Client: The target is bacterial ribosome hibernation promoting factor: MNLNISGHHVEVTLPLREYVLAKLKRVERHFDHLISAEVILSVDKLQQKAEATVHASGANLHAEAINGDMYAAIDLLMDKLDQQTRKHKEKLRNHHHKDAIKRMSLQ

The starting nanobody, numbered sequentially along its chain, is: QVQLVESGGGLVQPGGSLRLSCAASGFSPIDLMGATLGWFRQAPGQGLEAVAAIRVAKGRTYYADSVKGRFTISRDNSKNTLYLQMNSLRAEDTAVYYCAAGFGAGWLSSDSYEYWGQGTLVTVSS

Backbone model:
């Protein structure tokens, strides 16, 4: 997976970069093939914003979150991405389940 | 596999102190970096209540209003152990205390925690 992390009016320190990587690795567990992720961390008037665009085989995900604390904003962002990946997996499994039942009925 | 084991519960008089420990094992270092560790409690006949939490990264702590100033959450990186120092204990602090670990956003929500200990009983009585 190609990961780019950038900051607007915020220094992306090594601990902050490591935190984004740790959280995103859990989202990655829900996809067979993550191609790239772009994460943008920004600050405007005490609002901490984290946003991400994730490209995977068969899906493109985008989410953003705002909090007064950047680590909390990243947590919220990853929660939203995680929910989207689980909905995507459920959609694929429901499609395969319907196909399997249909095939069993024709046998 | 992740395991959480609480210890340190017991009987204590009002105004007394107690220190709970939670031994954590089975986390990868990367998963632990992204984790929040917390203490929950359940009094008899009551629902589960968030007590305190600590984000492993940067050590940010959170406390329920009912325990602020009396309880202190901390963690020992070298021993993978979470602590809850409980001072100025009151009868209403009587509960089973649970250690929890998770990756969700809300420190207050039990749904944010994937792993739970078995609980340790704290009784505050004269």
């Amino acid at each position: 997976m190609n990961l780019n992390i950038s900051g607007h009016h915020v220094e992306v320190t090594l601990p902050l970069r490591e935190y984004v990587l740790a959280k995103l690795k859990r989202v990655e567990r829900h996809f067979d093939h993550l191609i790239s992720a772009e994460v943008i961390l920004s600050v405007d008037k005490l609002q901490q914003k984290a946003e991400a665009t994730v490209h995977a085989s068969g899906a493109n995900l985008h989410a953003e979150a705002i909090n007064g604390d950047m680590y909390a904003a990243i947590d919220l962002l990853m929660d939203k991405l995680d929910q989207q990946t689980r909905k995507h997996k459920e959609k694929l499994r429901n499609h395969h389940h319907k196909d399997a039942i249909k095939r069993m009925s024709l046998q | 596999q992740v395991q959480l084991v609480e210890s340190g519960g017991g009987l204590v008089q009002p105004g007394g102190s107690l220190r709970l420990s939670c031994a954590a094992s089975g986390f990868s270092p990367i998963d632990l970096m992204g984790a929040t560790l917390g203490w929950f409690r359940q009094a008899p006949g009551q629902g589960l209540e968030a007590v305190a939490a600590i984000r492993v990264a940067k050590g940010r702590t959170y406390y329920a209003d009912s325990v602020k100033g009396r309880f202190t959450i901390s963690r020992d990186n070298s021993k993978n152990t979470l602590y809850l120092q409980m001072n100025s204990l009151r009868a209403e602090d009587t509960a089973v205390y649970y250690c929890a670990a998770g990756f969700g956003a809300g420190w207050l929500s039990s749904d944010s925690y994937e792993y739970w200990g078995q609980g340790t009983l704290v009784t505050v009585s004269s």

Consultant: All the structures and outcomes we discuss are computed predictions, not measurements.

Client: The first variant is K58→N in the binder's CDR2, where the lysine rests against target Y71. What happens?

Consultant: A large predicted gain, and it becomes the running best. N58 still lies against Y71, so the contacts don't explain the difference. Perhaps a short, neutral side chain settles beside that ring more easily than a long, charged one.

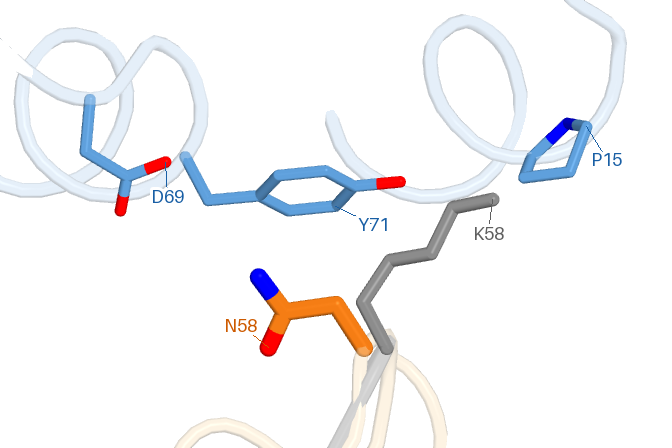
K58→N, with the old side chain gray, the new one orange, and target P15, D69 and Y71 blue. In every panel, a dashed line is a polar contact in that particular model; the text follows the consensus of the predictions, so the two can differ.

Client: With N58 kept, what about M33→L in CDR1? The methionine touches target A22.

Consultant: That brings a predicted gain, so L33 joins the running best. Leucine keeps the A22 contact and also reaches target E18. Its branched, less flexible side chain probably fits this stretch of helix more snugly.

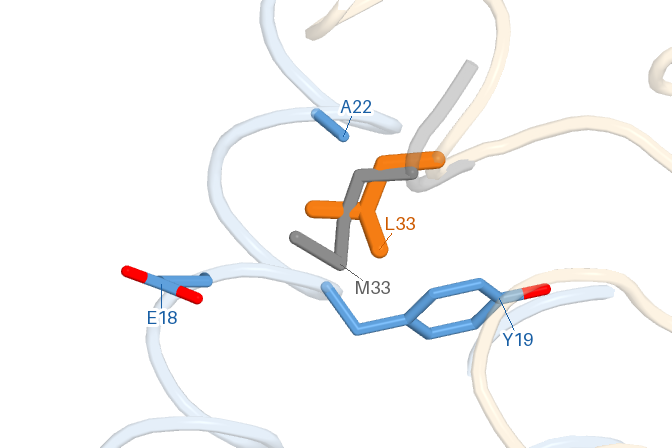
M33→L beside target E18, Y19 and A22.

Client: Next is R55→Y/N58→G in CDR2. R55 forms salt bridges with target D69 and D75, hydrogen-bonds to Y19, and lies against Y19 and Y71. N58 also touches Y71.

Consultant: The pair gives a large predicted loss, with no reliable placement of the binder. Tyrosine cannot replace arginine's charge, and glycine leaves no side chain to meet Y71. Either could contribute, and this variant doesn't separate them.

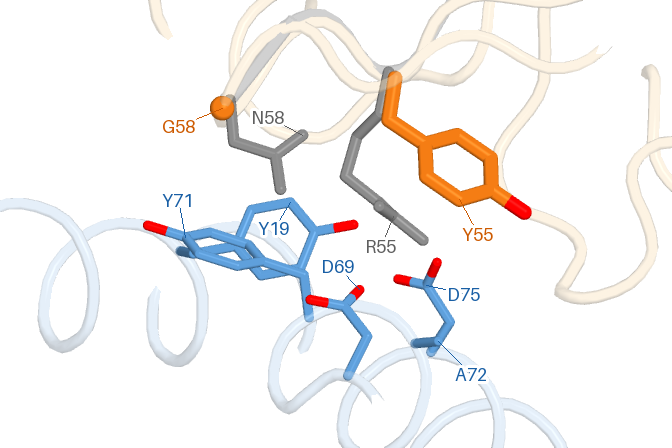
R55→Y/N58→G laid onto the earlier design's pose, with target Y19, D69, Y71 and D75.

Client: In CDR3, A105 nestles against target D75, L76 and D79. How does A105→K fare?

Consultant: The predicted loss is large. Lysine keeps only the contact with D79. A positive charge might seem suited to those aspartates, but the likely requirement is a side chain small enough to sit close to the helix.

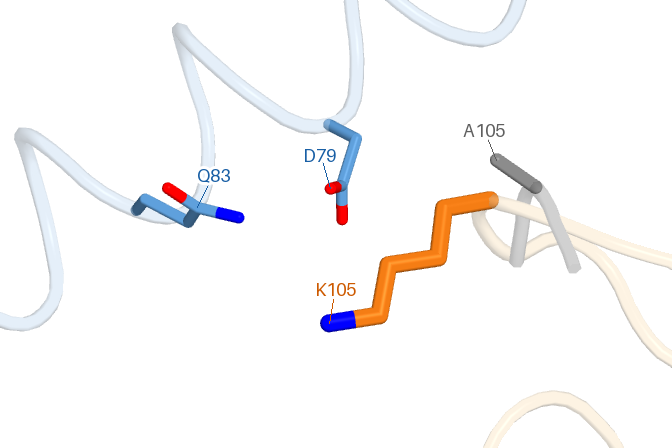
A105→K near target D79 and Q83, with the old binder laid onto the new pose.

Client: Its neighbor G104 only grazes target D79. What does G104→S do?

Consultant: The prediction is essentially unchanged, and glycine stays. The binder shifts, but serine also just brushes D79, so its hydroxyl appears to add nothing useful.

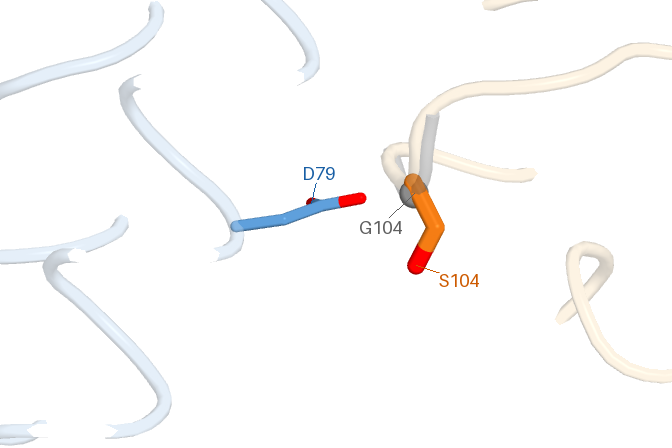
G104→S beside target D79.

Client: In the running best, D31 of CDR1 forms salt bridges with target R26 and R29. What about D31→E?

Consultant: It comes out about level, so D31 remains. The pose moves, and glutamate pairs with R26 alone. Keeping a negative charge near R26 may be enough, with little depending on the R29 bridge.

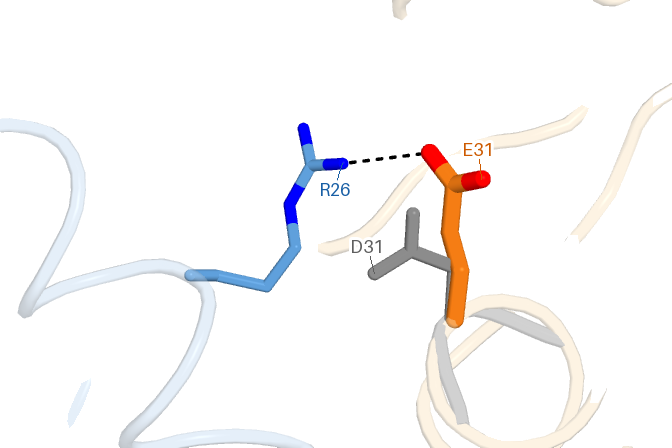
D31→E near target R26, with the old binder laid onto the new pose.

Client: Back in CDR2, N58 sits against target Y71. What comes of N58→F?

Consultant: A large predicted loss. No dependable pose emerges, so there are no new contacts to interpret. Aromatic rings can stack, but asparagine outperforms both phenylalanine and lysine here, which suggests that this spot suits a compact polar residue.

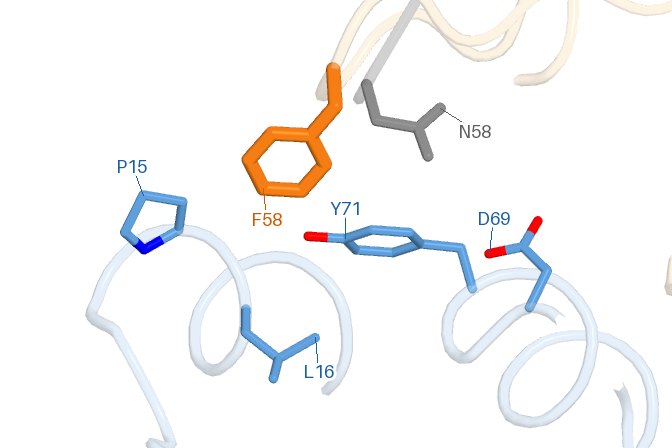
N58→F with target P15, L16, D69 and Y71.

Client: Take R55→F/F103→E. R55 engages target Y19, Y71, D69 and D75. F103, in CDR3, leans on target R26 and makes a backbone hydrogen bond to K23.

Consultant: Together they produce a large predicted loss, and the binder's position becomes uncertain. Phenylalanine at 55 cannot form salt bridges, while glutamate at 103 gives up the flat ring that lay against R26. Both are plausible costs, but their shares are unknown.

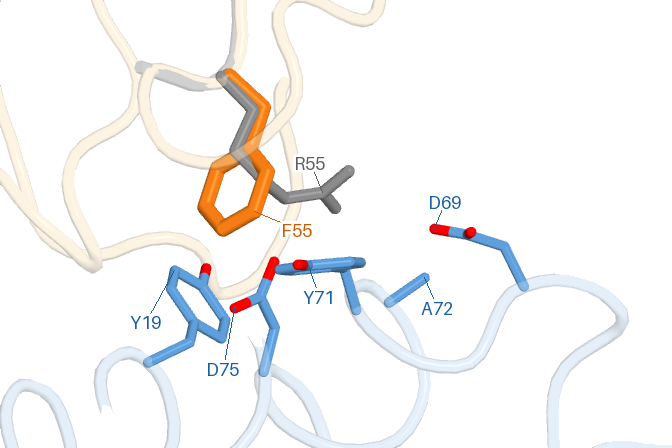
R55→F laid onto the earlier design's pose, with target Y19, D69, Y71 and D75.

Client: And G34→Y/E114→D? G34 in CDR1 makes a backbone hydrogen bond to target K23, and E114 in CDR3 forms a salt bridge with target R26.

Consultant: This variant shows a large predicted loss and has no trustworthy pose. Tyrosine may crowd the helix where glycine lets the loop approach, or the shorter aspartate may fail to reach R26. Neither explanation is isolated here.

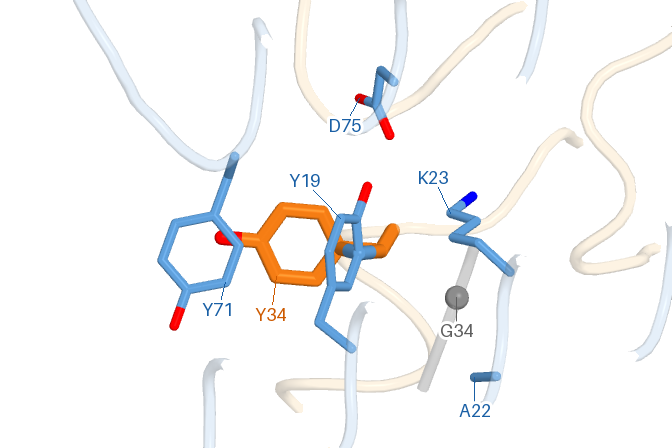
G34→Y among target Y19, A22, K23, Y71 and D75.

Client: Binder L33 rests on target E18 and A22. How about L33→N?

Consultant: That substitution causes a large predicted loss. Asparagine only skims target P15, E18 and Y19. Elsewhere, binder I30 loses target K25, and binder A105 loses target L76. Since methionine and leucine both do better, a hydrophobic residue at 33 probably helps seat the wider interface.

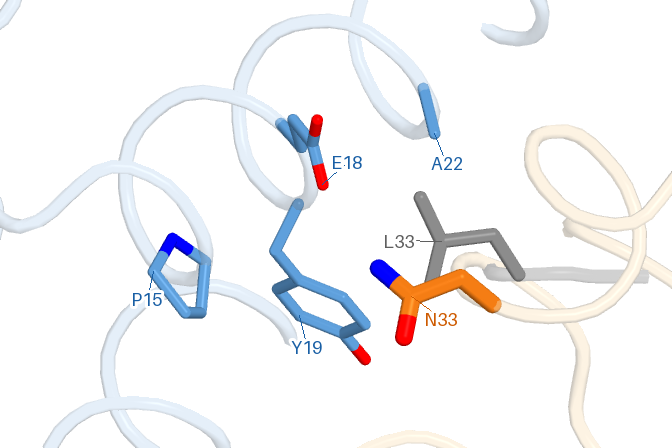
L33→N beside target P15, E18, Y19 and A22.

Client: What about R55→S alone, replacing the arginine that spans target Y19, Y71, D69 and D75?

Consultant: The result is a large predicted loss, and the binder cannot be placed with confidence. This time position 55 alone is responsible. Serine presumably lacks both the reach to lie along the tyrosines and the charge to pair with the aspartates.

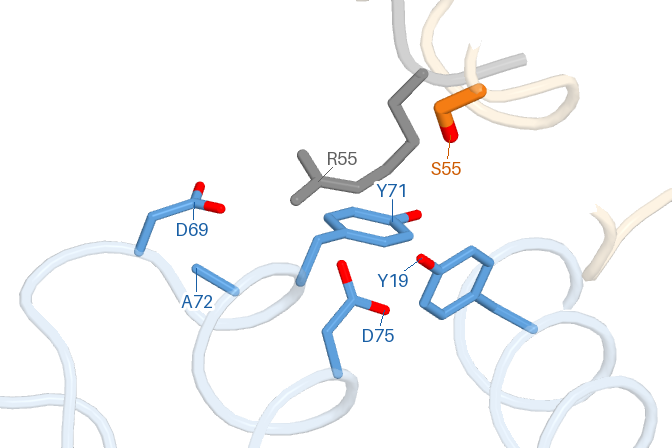
R55→S with target Y19, D69, Y71 and D75.

Client: Then G34→V, at the glycine whose backbone bonds to target K23?

Consultant: There is no appreciable predicted change, and the running best keeps G34. Valine presses against target Y19, A22 and K23, but the backbone bond goes. Binder I30 also loses K25, L33 loses A22, and R55 loses its hydrogen bond to Y19. The new packing seems to offset those costs, so glycine isn't the only option.

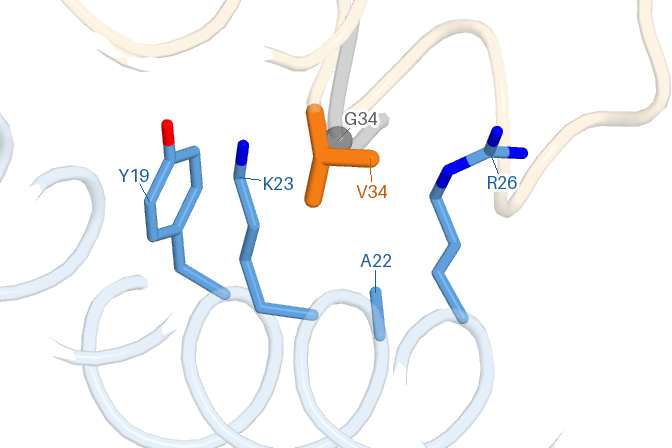
G34→V among target Y19, A22, K23 and R26.

Client: How does R55→Q compare? The arginine has its salt bridges to target D69 and D75, its packing against Y19 and Y71, and its hydrogen bond to Y19.

Consultant: It is a large predicted loss. Glutamine hydrogen-bonds to Y19 and D75, but the salt bridges and the packing against the rings disappear. Hydrogen bonding alone apparently cannot stand in for arginine's charge and long, flat-ended shape.

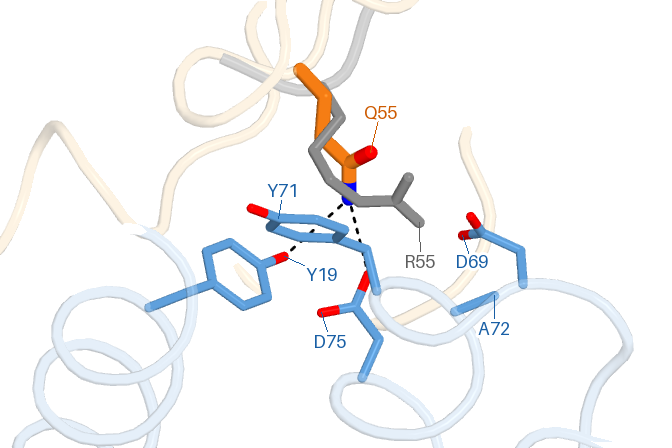
R55→Q with target Y19, D69, Y71 and D75.

Client: Consider G34→D/R55→V. It changes the glycine bonded to target K23 and the arginine lying among the target's tyrosines and aspartates.

Consultant: A large predicted loss follows, without a credible pose. Removing R55 could be sufficient, judging from the serine and glutamine variants, so this says little about aspartate at 34.

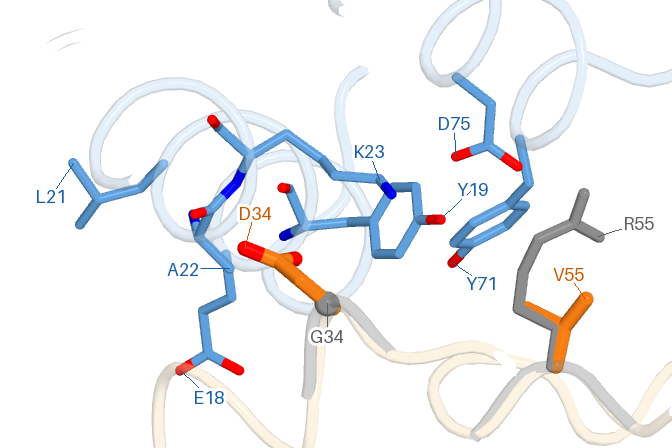
G34→D/R55→V laid onto the earlier design's pose, with target Y19, A22, K23, Y71 and D75.

Client: What about F103→W/S112→E in CDR3? F103 lies against target R26 with a backbone bond to K23, while S112 has no lasting contact with the target.

Consultant: The prediction holds roughly steady, so neither substitution is carried forward. The pose shifts, tryptophan makes the same contacts as phenylalanine, and E112 finds no stable partner. Either ring seems able to provide a face for R26.

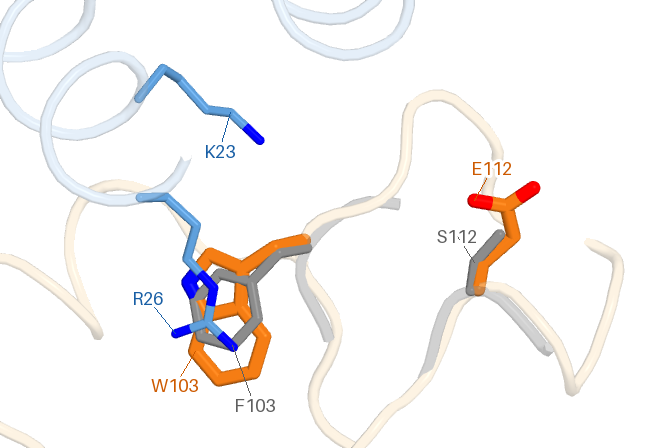
F103→W/S112→E with target K23 and R26, the old binder laid onto the new pose.

Client: And F103→W/G104→R? Again F103 meets target K23 and R26, and G104 just brushes target D79.

Consultant: This pair yields a predicted gain and becomes the running best. The binder shifts, W103 keeps the K23 bond and R26 packing, and R104 hardly touches D79, so the contacts at these positions don't explain it. The level result for F103→W/S112→E hints that R104 matters, perhaps through longer-range attraction to the target's aspartates. Without G104→R alone, though, the credit belongs to the pair.

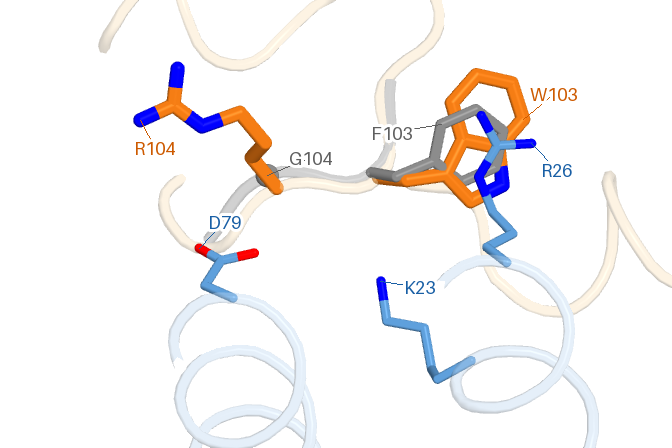
F103→W/G104→R with target K23, R26 and D79, the old binder laid onto the new pose.

Client: Which design is best overall?

Consultant: The one carrying M33→L/K58→N/F103→W/G104→R, a large predicted gain over the start with a confidently modelled interface. Its sequence is: QVQLVESGGGLVQPGGSLRLSCAASGFSPIDLLGATLGWFRQAPGQGLEAVAAIRVANGRTYYADSVKGRFTISRDNSKNTLYLQMNSLRAEDTAVYYCAAGWRAGWLSSDSYEYWGQGTLVTVSS

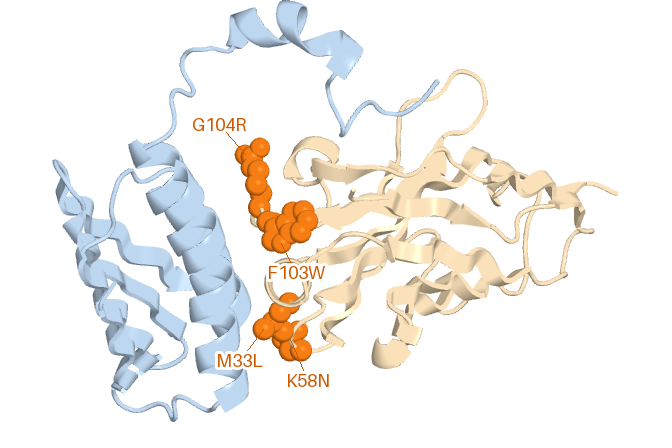
The whole final complex, with the target pale blue, the binder pale orange, and side chains that differ from the start as orange spheres.

Client: So what does this target want from a binder?

Consultant: The predictions favor a binder that matches the charges of a mostly helical site, acidic around target D69, D75 and D79 and basic around K23 and R26. The clearest preference is arginine at binder position 55, pairing with target D69 and D75 while lying against Y19 and Y71. Nearby, binder A57 touches both tyrosines, and a compact asparagine is favored at 58.

In CDR1, the predictions favor leucine at 33 against target E18 and A22, and accept glycine or valine at 34. In CDR3, they favor small alanine at 105, and the best design combines an aromatic W103 with R104. Target R26 is met by that ring and by acidic binder residues at 31 and 114, with either aspartate or glutamate serving at 31.

The substitutions to avoid, on these predictions, are those that remove R55, put a bulky ring or lysine at 58, make 33 polar, or place a long, charged side chain at 105.